Substitutions in a minibinder against a Blumeria NFACT domain protein

The target was the NFACT RNA-binding domain-containing protein of Blumeria graminis f. sp. tritici, the wheat powdery mildew fungus, and the sequence used may be just one domain of it. The site combined an exposed strand edge with the face of a neighboring helix. All structures and binding outcomes here were computed, and none was measured experimentally.

Target sequence: MVYYFTSILTTPPARIYAGKDKFENEELIKFGLEDDVWFHVENLSSAHIYLRLSEDQSWNDLPEDLLIDCAQLTKANSIEGNKKSDVSIIYTPWTNLKKDGSMVAGQVGFKDSSQASRISL

Starting binder, 81 residues: QRVKDFENYQLKLRIRPGGYLRIYARVPKKNAKENFEAFAAAMQKLADEGKADLDNPEFQRVLAEALEKRGMSLILQFIDQ

Backbone model:
């Protein structure tokens, strides 16, 4: 079963989830939702963290504290990333994720790389 | 203002047999340890009293005070095993 997290910074609280293992990660990559924003540590192994957008939120105009919460959670759930300072956290709409037969488990590309943003923690 | 103005803490509380609450807290650097320890003690008391539940008014009040009076940011994870 997936892990569920709640950020209480917003009203209503923001819903966040992650796959428990590489098999759930593959399921979420394949069967995500249009309103989900994917977070990952750039160039390192990490949890795949998904934020479910509220109806009035845009993936590239999130409240700063909510964005930082999701990014910090993503960093906290990366063994190597959590040990480093100034780690880059990349995020993009789930709809922008690309998965094809050339990619290994847990690997994703982007349909449009200009639709991905980064925050350093 | 900046991510560097906060310290990161985690708290894991047993709230029932086989049930845990993990809290990821970002705490303003000024008096961060003292403020986190006060928050953790309040949460531990609620957990011990079976009140660590999003529908409980005392739990809601402690969360609201952490956000509004202490400037914290909190992510909650309820875990069942």

The binder's third strand ran alongside the target's strand, with Leu74 and Leu76 making backbone hydrogen bonds to target Ile8 and Thr6, respectively. Binder Tyr24 and Ile75 covered a hydrophobic patch around target Phe5 and Leu73, while binder Arg26 and Ser73 met Asp69 on the target helix. Each round was compared with the working design, meaning the best one up to that point.

Round 1 tried Gln1Asn/Gln77Leu, and computed binding went down sharply. Gln1 had only grazed target Glu64, while Gln77 had rested against target Phe5. The variant could not be placed on the target with confidence. Leucine might seem a natural partner for an aromatic ring, but its effect could not be separated from that of Asn1.

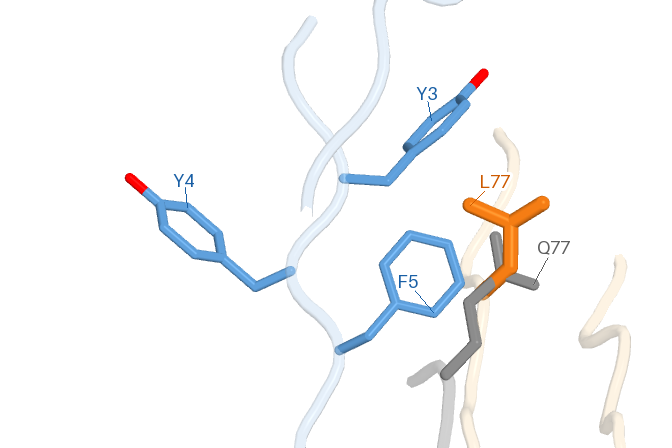
Binder Gln77Leu near target Tyr3, Tyr4 and Phe5, with the old side chain in gray, the new one in orange and target residues in blue. Here and below, any dashes link polar atoms that lie close in one sampled model; some don't hold up in repeat predictions, and the text doesn't count them.

Round 2, Pro17Gly, was predicted to be about neutral and was not kept. Neither residue made a steady target contact from this loop, which apparently tolerated both rigid proline and flexible glycine.

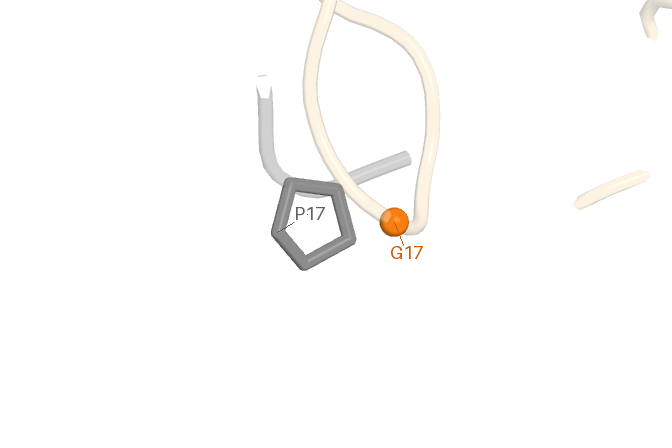
Binder Pro17Gly, with no target residue close enough to draw.

In round 3, Arg26Lys/Ser73Thr was strongly disfavored by the calculation. Arg26 had formed a salt bridge with target Asp69, hydrogen-bonded to the Asp65 backbone and lain against Ile68 and Gln72. Ser73 had hydrogen-bonded to target Asp69 and touched Leu9. No reliable binding mode remained. Lysine lacks arginine's broad hydrogen-bonding group and threonine adds a methyl, so either could have disturbed this polar cluster.

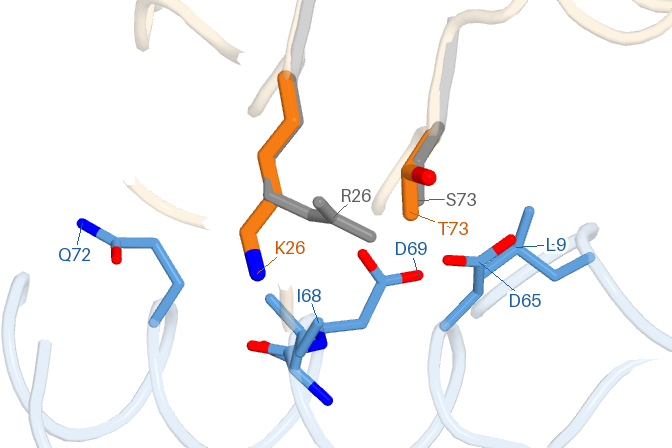
Binder Arg26Lys/Ser73Thr laid onto the earlier pose, near target Leu9, Asp65 and Asp69.

The round 4 variant, Asn8Thr/Leu76Asn, was predicted to bind more weakly. Asn8 had touched target Gln72, and Leu76 had paired with target Thr6 while contacting Ile8. The new placement was uncertain. Asparagine is polar and a poor strand former, which may have undermined the pairing, though Thr8 could also have contributed.

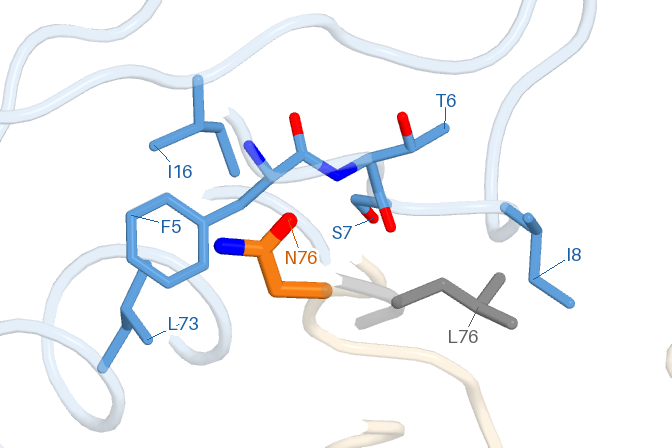
Binder Leu76Asn superimposed on the earlier pose, beside target Phe5, Thr6, Ser7 and Ile8.

Round 5 combined Arg26Lys/Ile75Leu and was predicted to be highly deleterious. Ile75 had sat among target Phe5, Ser7, Asp69 and Leu73, and the variant gave no trustworthy complex. Lys26 had now appeared in two large losses, but never alone, and leucine's different branching might also have spoiled the fit.

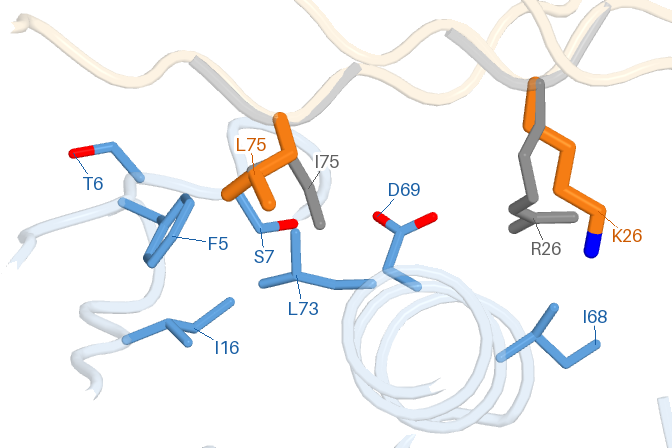
Binder Arg26Lys/Ile75Leu laid onto the earlier pose, with target Phe5, Ile68, Asp69 and Leu73.

Leu74Val, in round 6, left computed binding about the same and was not adopted. Valine kept both the backbone hydrogen bond and the packing with target Ile8, although binder Leu67 lost its contact with that residue. A smaller, strand-friendly hydrophobic side chain seemed sufficient here.

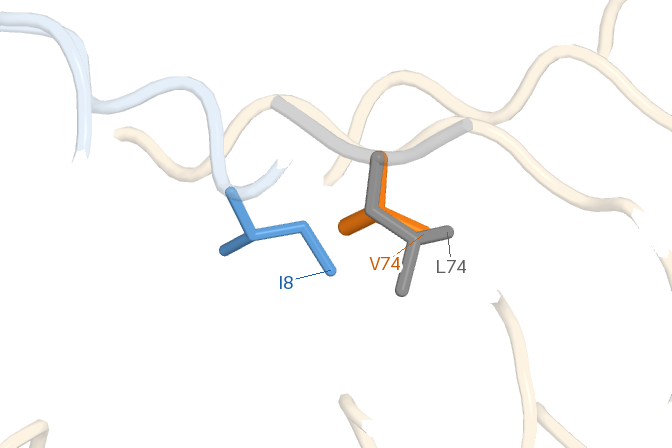
Binder Leu74Val next to target Ile8.

With Leu74Phe/Ile75Tyr in round 7, computed binding fell steeply. The original pair had engaged target Ile8 and the Phe5/Leu73 patch, whereas the variant had no well-defined position. One or both rings may have been too bulky for the closely paired strands.

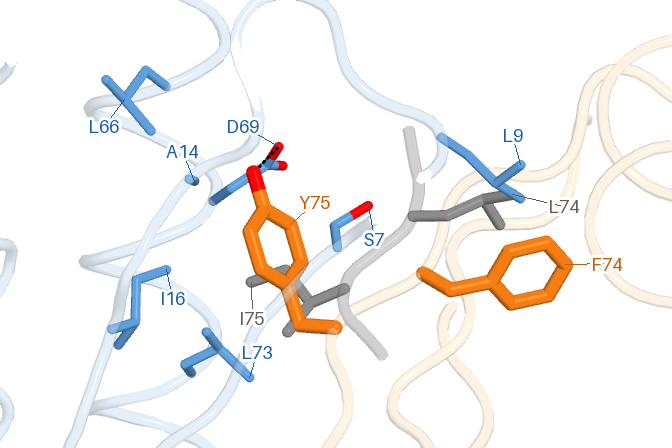
Binder Leu74Phe/Ile75Tyr among target Ser7, Leu9, Ile16, Asp69 and Leu73.

Round 8 made the single substitution Leu63Ile, which was predicted to be very harmful. Leu63 had reached target Ile8 from the binder's second helix, and with isoleucine no dependable interface was found. Branching next to the backbone suits helices less well and changes the side chain's shape, so it may have disrupted this contact or the binder's own packing.

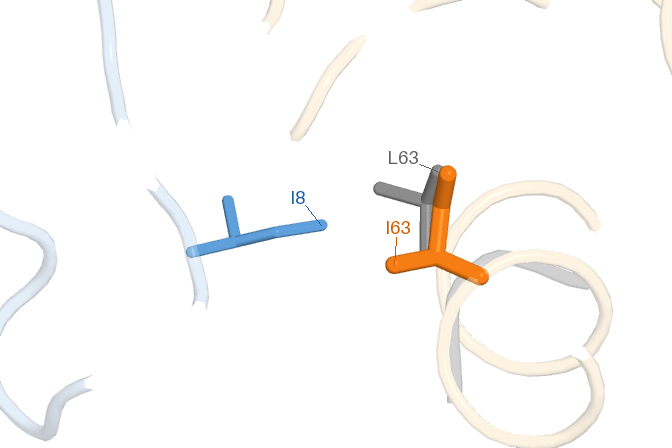
Binder Leu63Ile beside target Ile8.

The calculation also strongly disfavored Leu74Gly/Gln77Met in round 9. These third-strand positions had contacted target Ile8 and Phe5, respectively, and the variant's docking was unresolved. Glycine removes side-chain packing and tends to loosen strands, a plausible cause, although methionine was not tested separately.

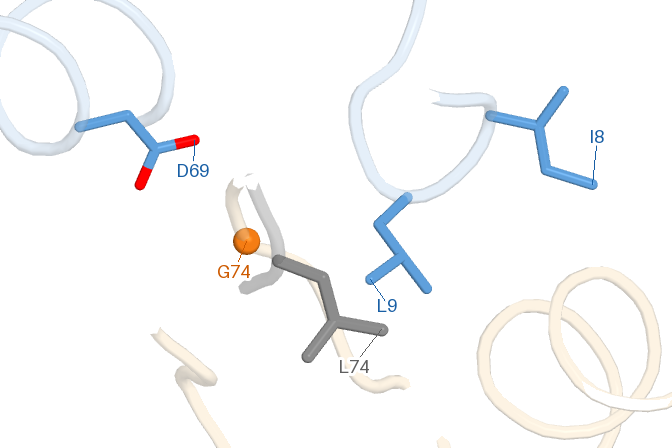
Binder Leu74Gly near target Ile8, Leu9 and Asp69.

Round 10 introduced Tyr24Leu/Arg26Glu/Leu76Gly, and the variant was predicted to bind far more weakly. No credible complex emerged. The substitutions removed the ring lying on target Phe5, Leu73 and Ala76, reversed the charge facing target Asp69, and put glycine into the paired strand. Any of these could have been enough.

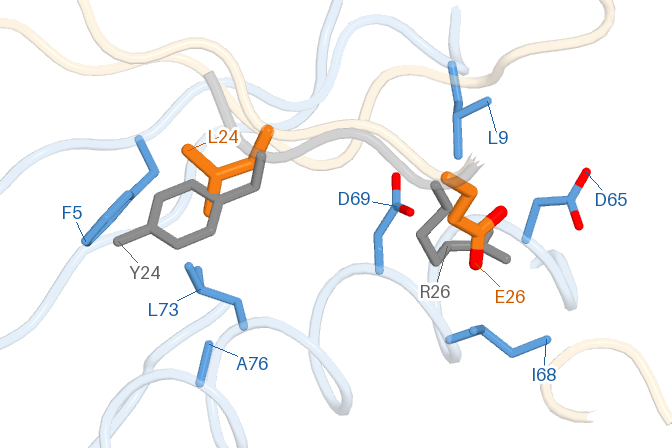
Binder Tyr24Leu/Arg26Glu overlaid on the earlier pose, with target Phe5, Asp65, Asp69, Leu73 and Ala76.

Round 11 introduced Asn8Phe/Leu74Val, which was predicted to bind more tightly and replaced the starting sequence as the working design. In its loop, binder Phe8 contacted target Gln72 as asparagine had. Val74 still touched target Ile8 but without the backbone hydrogen bond, and binder Leu67 again lost Ile8. Since Leu74Val alone had been neutral, the gain probably came from phenylalanine, perhaps through a broader nonpolar surface against the target helix.

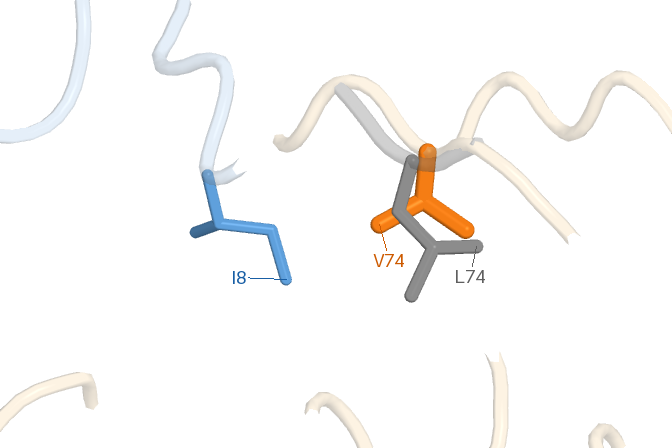
Binder Leu74Val alongside target Ile8.

Ile75Trp, in round 12, was predicted to be severely deleterious. Isoleucine had been nestled among target Phe5, Ser7, Ile16, Asp69 and Leu73, and the tryptophan variant could not be reliably positioned. Together with the earlier leucine and tyrosine variants, this suggested a pocket selective for size and shape.

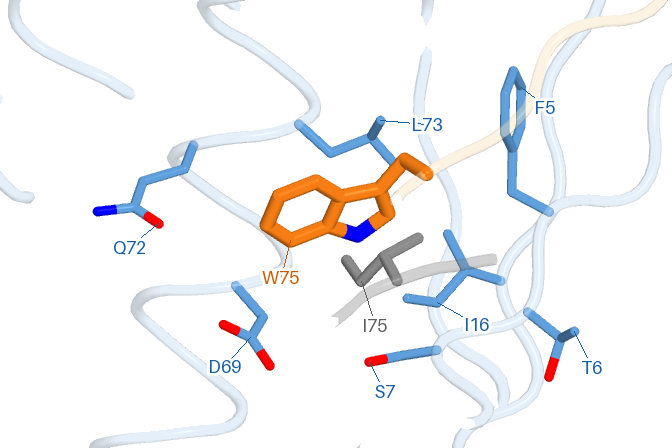
Binder Ile75Trp among target Phe5, Ser7, Ile16, Asp69 and Leu73.

In round 13, Phe78Arg was favored by the calculation and carried forward. Both side chains merely brushed target Tyr4 from the third strand. Elsewhere, binder Val3 gained contact with target Ile119 and binder Arg26 settled against target Asp69, while binder Ser73 lost target Leu9. These indirect shifts did not clearly explain the gain.

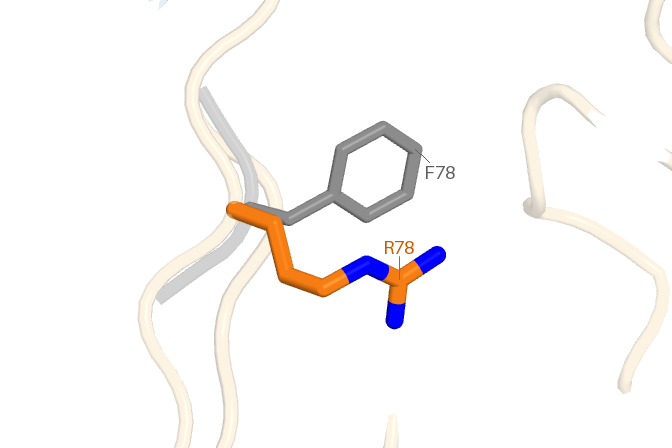
Binder Phe78Arg, with no target residue within drawing range.

Round 14 tried Arg2Tyr/Phe8Thr, and computed binding went far down. Arg2 had lightly touched target Glu64, whereas tyrosine made no steady contact. Phe8 by then lay against target Ile68 and Gln72, but threonine hardly reached Gln72. Binder Arg26 traded a salt bridge and packing with target Asp65 for a hydrogen bond to its backbone and contacts with Ile68 and Gln72, and binder Val3 lost target Ile119. Losing the ring, the positive charge or both could account for the drop.

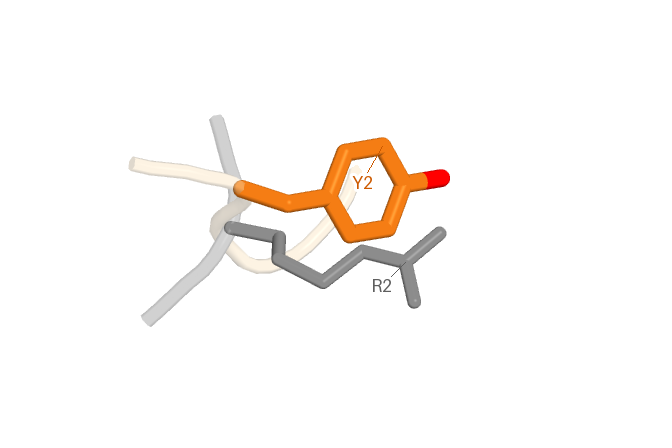
Binder Arg2Tyr, with no target residue near enough to show.

Round 15, Tyr9Pro/Pro17Gly/Arg78Phe, was predicted to be beneficial and became the working design. Binder loop positions 9 and 17 had no steady target contact before or after, the restored Phe78 only skimmed target Tyr4, and binder Val3 lost target Ile119. The contacts left the gain unexplained. Proline might have stiffened the loop carrying Phe8, but it was never tested alone. Arg78 was evidently dispensable in this background.

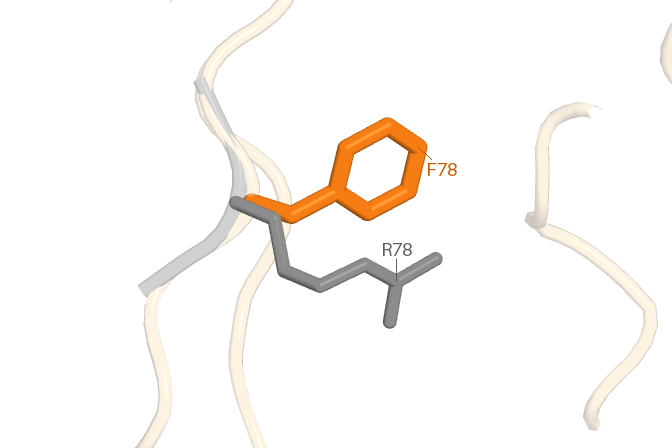
Binder Arg78Phe, with no target residue close enough to appear.

Round 16, Tyr24Phe/Leu67Tyr, was predicted to be very harmful. Phe24 kept the contacts with target Phe5, Leu73 and Ala76, and Tyr67 pressed against target Leu9, which leucine had scarcely reached. However, binder Arg2 lost its salt bridge to target Glu64, and binder Val74 lost target Ile8. Binder Arg26 shifted its packing from target Asp69 to Ile68, and binder Ser73 regained target Leu9. The larger helix residue may have nudged the binder, or the missing hydroxyl at position 24 may have mattered.

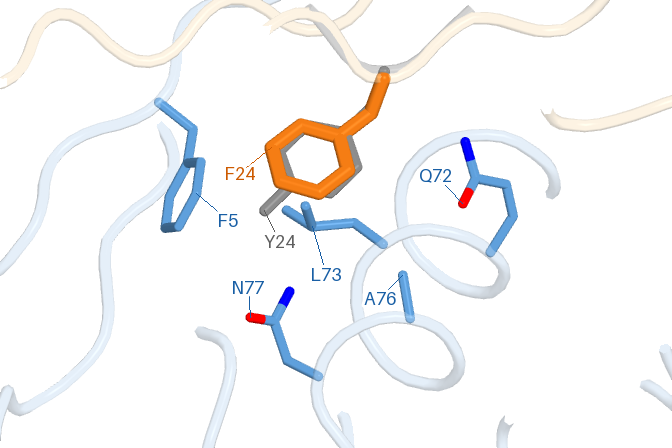
Binder Tyr24Phe facing target Phe5, Leu73 and Ala76.

The best design was therefore the one from round 15. It differed from the start by Asn8Phe/Tyr9Pro/Pro17Gly/Leu74Val and was predicted to bind far more tightly, with a confidently modelled interface.

Final binder: QRVKDFEFPQLKLRIRGGGYLRIYARVPKKNAKENFEAFAAAMQKLADEGKADLDNPEFQRVLAEALEKRGMSVILQFIDQ

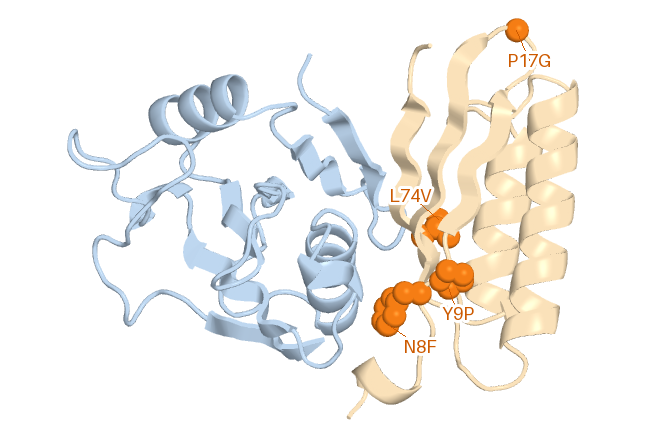
The final complex, with the target in pale blue, the binder in pale orange and side chains that differ from the start as orange spheres.

Overall, the predictions favored a binder that extended the target's sheet, with Leu76 hydrogen-bonded to the backbone of target Thr6, valine or leucine at 74 against target Ile8, and Gln77 on target Phe5. The hydrophobic center used isoleucine at binder position 75 and tyrosine at 24 over target Phe5 and Leu73. Along the target helix, the favored design placed Phe8 on target Ile68 and Gln72, with Val3 on target Ile68 and Leu121. It answered the acidic target residues Glu64, Asp65 and Asp69 with arginines at 2 and 26 and a small hydrogen-bonding serine at 73.

The clearest things to avoid in the binder were tryptophan at 75 and isoleucine at 63, each disfavored on its own. With less certainty, because they came in combinations, the predictions also argued against glycine in the paired strand, threonine at 8, tyrosine at 67 and replacing Arg26, even with lysine.